Researcher: The target is an aminoacyl-tRNA synthetase class I anticodon-binding domain-containing protein from a Vulcanimicrobiota bacterium, possibly just one domain of it: MSDHVETLDQLPALAAQVLHDDVRVEPSGKDALAPPEARAMVEELAATADANGDRATLAAATTKDSLVQLGAKHGVKGRALYRPIRIAATGEEHGVELPILLPLLGSRRLAARIRSALTQV

The starting design is a 70-residue minibinder: SSLRKAMKELAKQIREATAGMSPKEYKRARKGWRALLMIFVKRAAKEAGEWDEWKDLSLEELLEKLKKES

Structure prediction before any mutation:
Amino acid sequence: MSDHVETLDQLPALAAQVLHDDVRVEPSGKDALAPPEARAMVEELAATADANGDRATLAAATTKDSLVQLGAKHGVKGRALYRPIRIAATGEEHGVELPILLPLLGSRRLAARIRSALTQV
Amino acid sequence: SSLRKAMKELAKQIREATAGMSPKEYKRARKGWRALLMIFVKRAAKEAGEWDEWKDLSLEELLEKLKKES
């Protein structure tokens, strides 16, 4: 198949993380959502998205400082904080910084991705 | 084109998100949003032979330019 398709699929994986509705959790990432605290943390993030249906309020709720506070509530920081969220929101180990990415997804897509990812583990 | 539509939609999403940020939070996110938007812009502008017109624009200039284009 031609690698010159003129669709968003030609954009870097980075751009695809923002624009597509579905996530598929890579097998290597499934352990990120195994710990109970990681699952509880991303479930709370999905609830935060539900409560902040406007992108502006979602952006205020998903800043770096807000994510650090979410992690502290669940006893995690650093990689233990960011990796479960990245896997739940994108299905991938790497990508756009979370405070840049999460508000752009919007509340509907963010919550749906998290809940979908949780069913895949 | 679908690429230009994606650029305009991404710019709209960024504008909507900025209304929820303090100046400090905005400053932290500004570079990241510009970098992300530029992935789309660079592709489209190079295809059109216009990259020099776009390559040095700030995030704010990019957002304004994309808002004016219908």

How does it sit?

Modeller: Two binder helices meet the target. On helix 1, Q13 and I14 lie against target L104, while Q13, E16 and A17 gather around target R55, with E16 forming a salt bridge. On helix 2, W33 rests on target I100 and L104, and L36, I39 and F40 cover the patch made by target L11, L14 and A15. Binder E25 meets target T63, and binder R28 pairs with target D65. All the structures and outcomes here are a model's predictions, plausible but unconfirmed by measurement.

Researcher: How would you characterise the impact of I39->K on the bound state?

Modeller: The bound state is predicted to be stabilised. The isoleucine on helix 2 rests against target L14, whereas the lysine only grazes target L11 and L14. Elsewhere, binder E9 gains contact with target L19. The position may be exposed enough to suit a flexible, charged side chain, though the contacts don't clearly explain the gain. This variant becomes the running best.

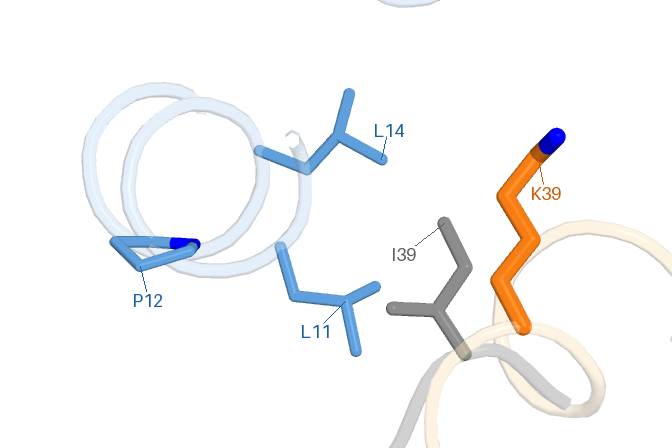
I39->K beside target L11, P12 and L14, with the old side chain gray, the new one orange and target residues blue. Only one of the repeated predictions is pictured each time, with dashes for its possible hydrogen bonds; the text follows the consensus of the predictions, so the two can differ.

Researcher: Briefly: Q13->L with E16->Q, and binding?

Modeller: No real effect is predicted. In the running best, Q13 lies against target L19 and hydrogen-bonds to target R109 and the V18 backbone. Leucine cannot make those bonds and settles against target R55 and L104. Meanwhile, Q16 hydrogen-bonds to R55, where E16 only brushes target A56. Gains and losses may cancel, and neither mutation is kept.

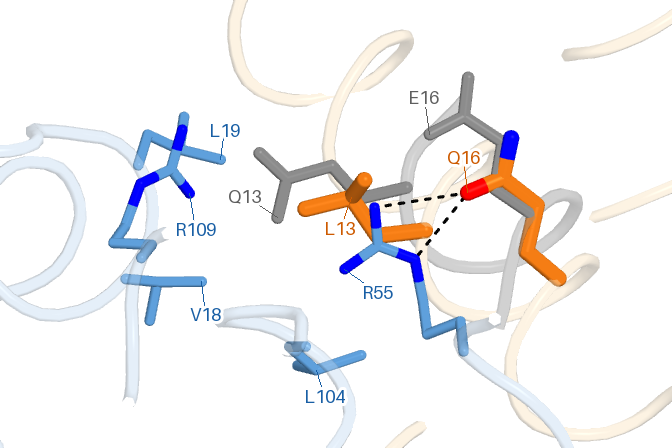
Q13->L and E16->Q with target V18, L19, R55, L104 and R109.

Researcher: Assess whether I14->P with R43->A damages binding to the target.

Modeller: It does; predicted binding suffers severely, and the model cannot place the binder reliably. Binder I14 normally contacts target L104, and proline there could disrupt helix 1. On helix 2, alanine cannot replace R43's salt bridge to target D9 or its reach to target L11. Either change could be responsible, and both are dropped.

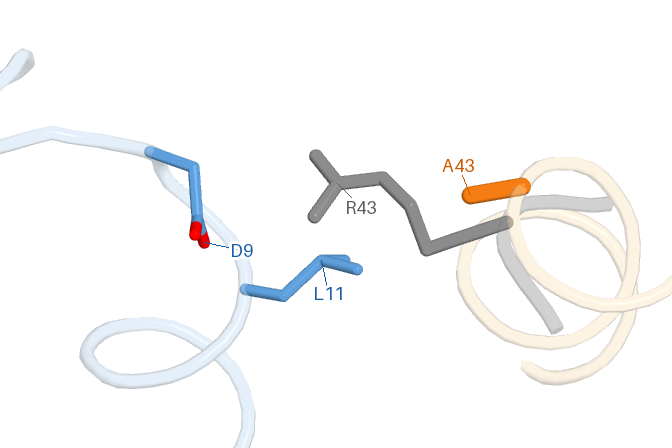
R43->A near target D9 and L11, with the variant laid onto the earlier design's pose.

Researcher: What do I14->F and G32->Y together do to the bound state?

Modeller: They are predicted to destabilise it greatly, leaving no trustworthy pose. Phenylalanine adds bulk where I14 meets target L104, and tyrosine puts a large ring where G32, on helix 2, just skims target I100. Crowding is plausible at either position. The running best stands.

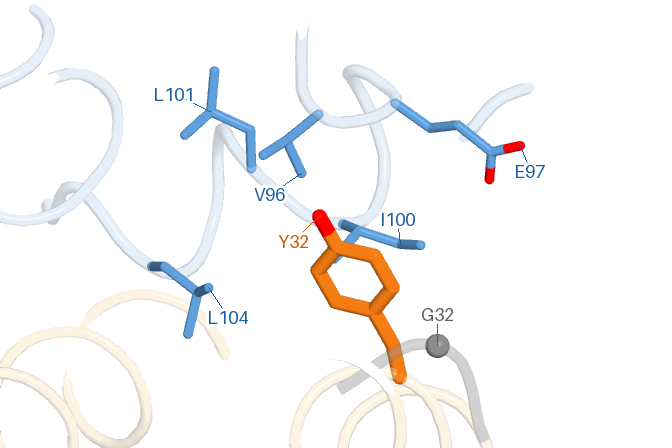
G32->Y near target V96, E97, I100, L101 and L104, with the variant laid onto the earlier design's pose.

Researcher: Briefly: R43->H and binding?

Modeller: It impairs predicted binding. Histidine keeps the contact with target L11 but, being shorter and mostly uncharged, loses the salt bridge to target D9. Binder E9 also leaves target L19, although binder E25 gains contact with target T63. As this mutation comes alone, it suggests that arginine's length or charge matters here. R43 stays.

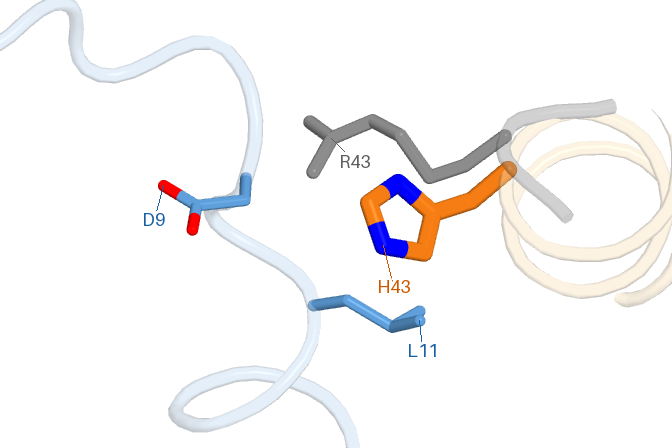
R43->H with target D9 and L11.

Researcher: Does E25->K with L36->R damage binding?

Modeller: It does; expected binding falls sharply, and no dependable pose emerges. In the running best, E25 hydrogen-bonds to the backbone of target A60, and L36 sits against target V96. Lysine reverses the charge at the first position, while arginine brings a charge to a greasy surface at the second. Their effects can't be separated, and neither is carried forward.

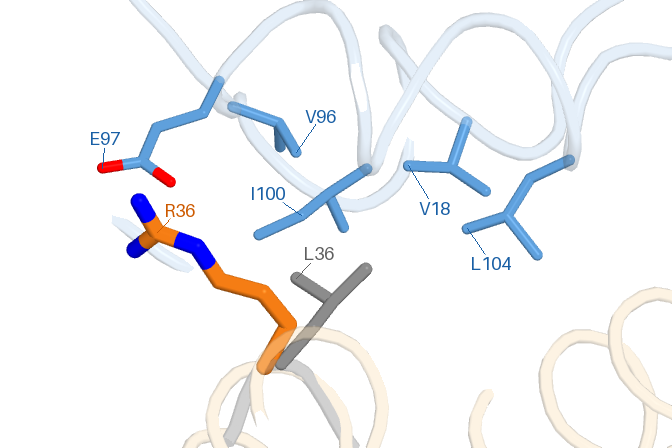
L36->R near target V18, V96, E97, I100 and L104, with the variant laid onto the earlier design's pose.

Researcher: How would you characterise the impact of L36->E with K39->L?

Modeller: The modelled bound state is strongly destabilised, again with no convincing placement. Glutamate replaces the leucine against target V96, and leucine replaces the lysine grazing target L11 and L14. Both charges have now fared badly at position 36, which suggests a cost for burying charge there, though each comes with another mutation. The running best is unchanged.

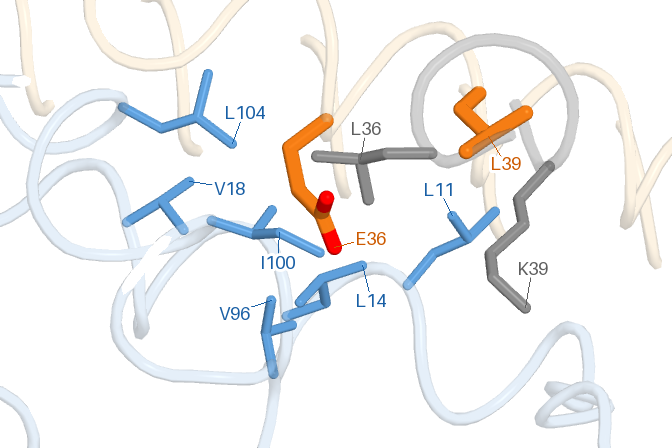
L36->E and K39->L with target L11, L14, V18, V96, I100 and L104.

Researcher: Briefly: Q13->A with W33->F, and binding?

Modeller: A large improvement is predicted. Alanine gives up Q13's contacts with target V18, L19 and R109 and tucks against target R55 and L104. Phenylalanine stays on target I100 and L104, without tryptophan's hydrogen bond to the I100 backbone or its contact with target P103. Smaller side chains may let the helices seat better, but neither mutation can take the credit alone. This is the new running best.

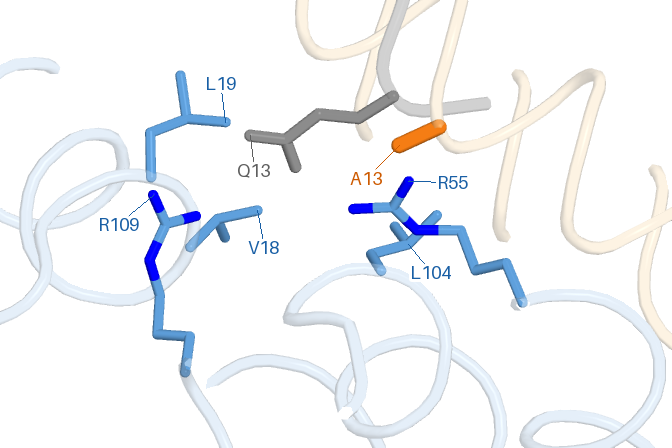
Q13->A with target V18, L19, R55, L104 and R109.

Researcher: Assess whether F33->Y with R43->E damages binding.

Modeller: It does; binding is predicted to suffer heavily. Tyrosine keeps phenylalanine's contacts with target I100 and L104, but adds a polar hydroxyl. R43, which now lies against target L8 and L11, gives way to a glutamate with no lasting hold on the target. Repulsion from nearby target D9 may contribute. Both mutations are discarded.

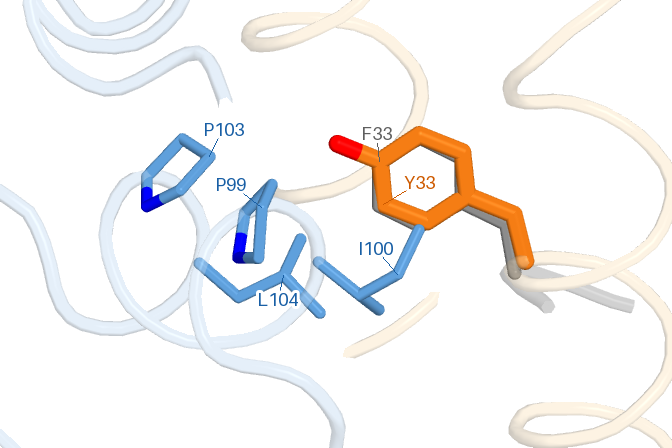
F33->Y with target P99, I100, P103 and L104.

Researcher: And the impact of A13->E with F33->Y on the bound state?

Modeller: It is markedly destabilised in the prediction, despite new polar contacts. E13 forms a salt bridge with target R55, and Y33 hydrogen-bonds to the target I100 backbone. However, position 13 loses its snug contact with R55 and target L104, and binder E16 no longer lies against R55. The new bonds may not repay the cost of shedding water. Tyrosine appears in two poor variants, though never alone. A13 and F33 remain.

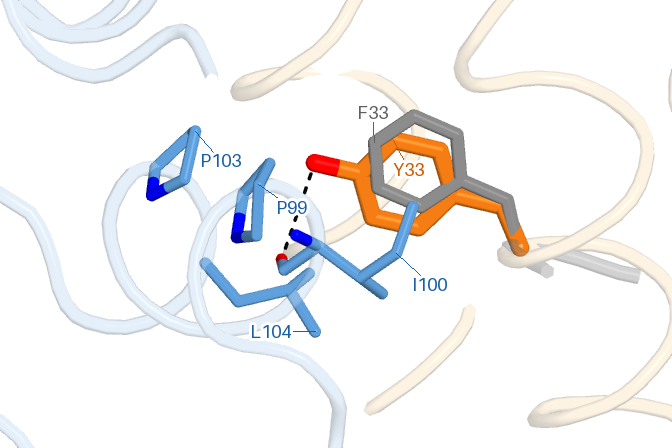
F33->Y in this variant, with target P99, I100, P103 and L104.

Researcher: Briefly: A6->E with A29->V, and binding?

Modeller: They improve predicted binding. Each alanine only just reaches the target: A6, on helix 1, at L19, and A29, on helix 2, at I100. Both replacements make fuller contact with those same residues. Valine suits the hydrophobic I100, and glutamate can presumably rest its carbon stem on L19 with its charge in water. Their separate shares are unknown, and both join the running best.

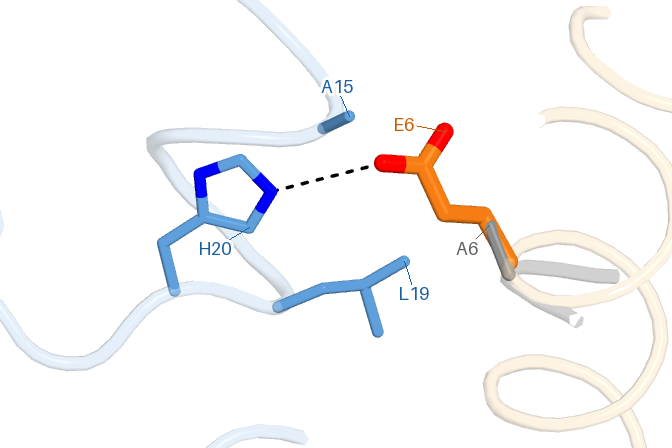
A6->E with target A15, L19 and H20.

Researcher: Do A13->T and F33->V together damage binding?

Modeller: They do; computed binding suffers. Threonine loses alanine's fit against target R55 and L104, only brushing target V18, L19 and L104. Valine hardly reaches target I100 and L104, which phenylalanine covers. The binder seems to shift: its E6 moves from target L19 to A15, its L10 and A17 gain contacts, and its E16 and E25 lose their links to target R55 and T63. Neither mutation is retained.

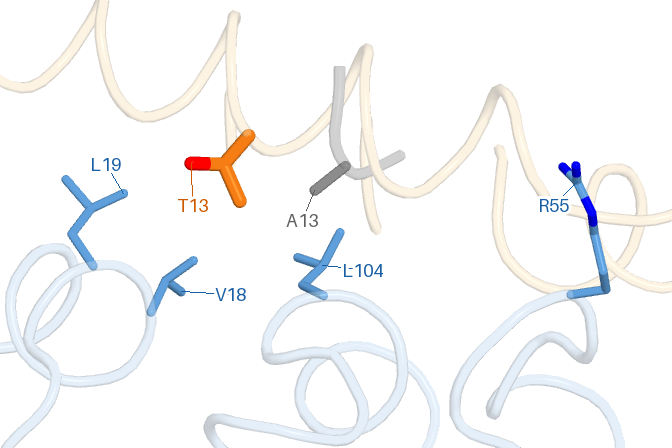
A13->T with target V18, L19, R55 and L104.

Researcher: How does E6->M with A13->F affect the bound state?

Modeller: The model has it greatly destabilised. Methionine keeps target L19 and adds target A15. Phenylalanine spreads over target V18, L19, L104 and R109 but leaves R55, and binder E25 loses target T63. The ring might wedge the helices out of position, although methionine's part is unresolved. Broader hydrophobic contact brings no predicted benefit here, and the running best holds.

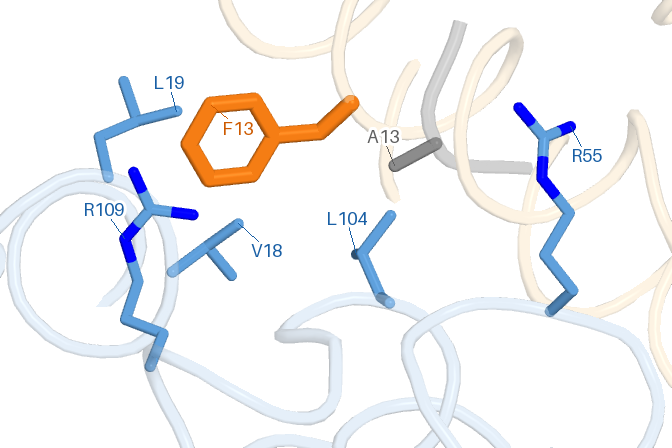
A13->F with target V18, L19, R55, L104 and R109.

Researcher: Briefly: M21->K with R28->Q, and binding?

Modeller: Essentially no effect is expected. M21, in the loop between the helices, skims target A59, whereas lysine hydrogen-bonds to the target A56 backbone. Glutamine at 28 loses the salt bridge to target D65. Binder E6 and V29 pick up target A15 and P99 respectively, while E25 leaves target T63. Either the salt bridge matters little or the gains offset it. The variant is not adopted.

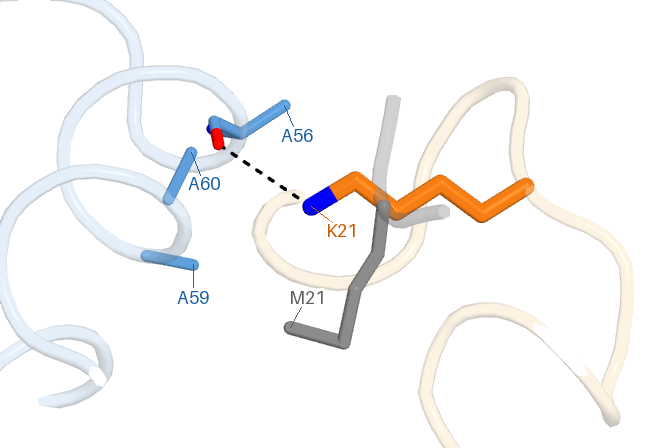
M21->K near target A56, A59 and A60, with the old binder laid onto the new pose.

Researcher: Assess whether E25->Q damages binding.

Modeller: It doesn't; predicted binding is about the same. Glutamine rests against target T63 just as the similarly shaped glutamate does, so this contact apparently doesn't need a negative charge. The running best keeps E25.

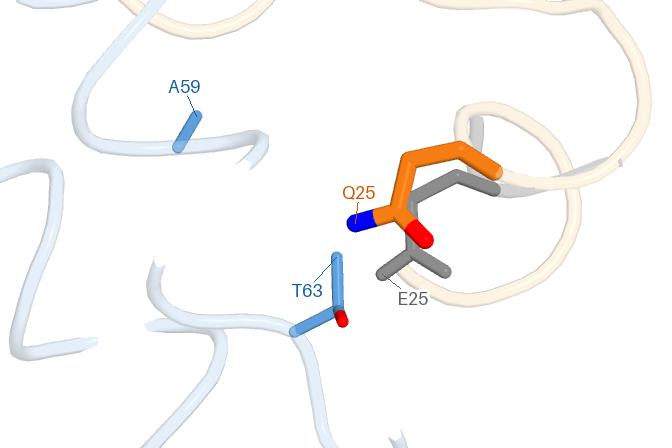
E25->Q with target A59 and T63.

Researcher: How would you characterise the impact of L10->D with E16->Q?

Modeller: The bound state is predicted to be severely destabilised, with no credible pose. L10, on helix 1, lightly touches target V18, L19 and L104, and aspartate would put a charge beside that hydrophobic cluster while possibly weakening the helix. Q16 cannot keep E16's salt bridge to target R55. Since E16->Q is tolerated in an earlier variant, aspartate is the likelier cause, though the background differs. Neither is kept.

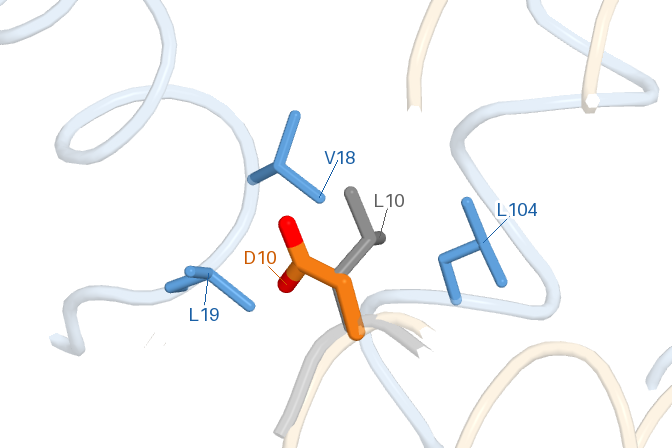
L10->D near target V18, L19 and L104, with the variant laid onto the earlier design's pose.

Researcher: Which design is best overall?

Modeller: The one carrying A6->E, Q13->A, A29->V, W33->F and I39->K. It is predicted to bind far better than the start, with a confidently modelled interface: SSLRKEMKELAKAIREATAGMSPKEYKRVRKGFRALLMKFVKRAAKEAGEWDEWKDLSLEELLEKLKKES

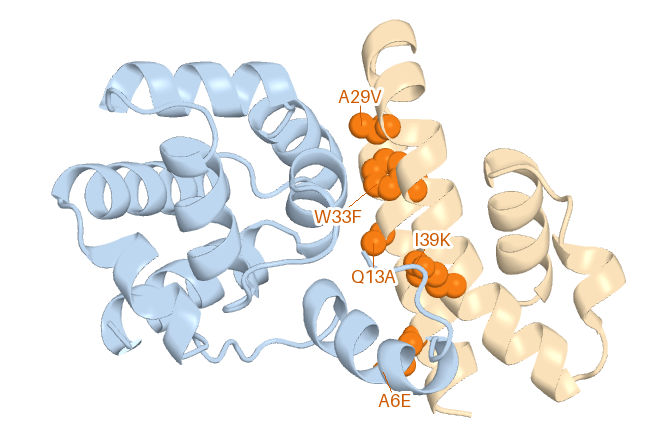
The whole final complex, with the target pale blue, the binder pale orange and the side chains that differ from the start as orange spheres.

Researcher: What does this target want from a binder?

Modeller: The predictions favor well-fitted cover of its hydrophobic surface. On binder helix 2, that means V29 and F33 over target I100, with F33 also reaching L104; L36 against target L14, V18 and V96; and F40 over target L11, L14 and A15. On helix 1, it means a small residue at 13, beside target R55 and L104, and isoleucine at 14, also against L104.

Around that core, they favor long, charged side chains: binder E6 and E9 against target L19, E16 paired with target R55, K39 by target L14, and R43 by target L11. Binder positions 21, 25 and 28 look more forgiving, though lysine at 25 appears in a poor variant.

They disfavor replacing R43 and, less certainly because the mutations come in pairs, charge at binder positions 10 or 36, proline at 14, aromatic bulk at 13, 14 or 32, glutamate or threonine at 13, and tyrosine or valine at 33. In these predictions, an extra hydrogen bond or salt bridge is no guarantee of a better design.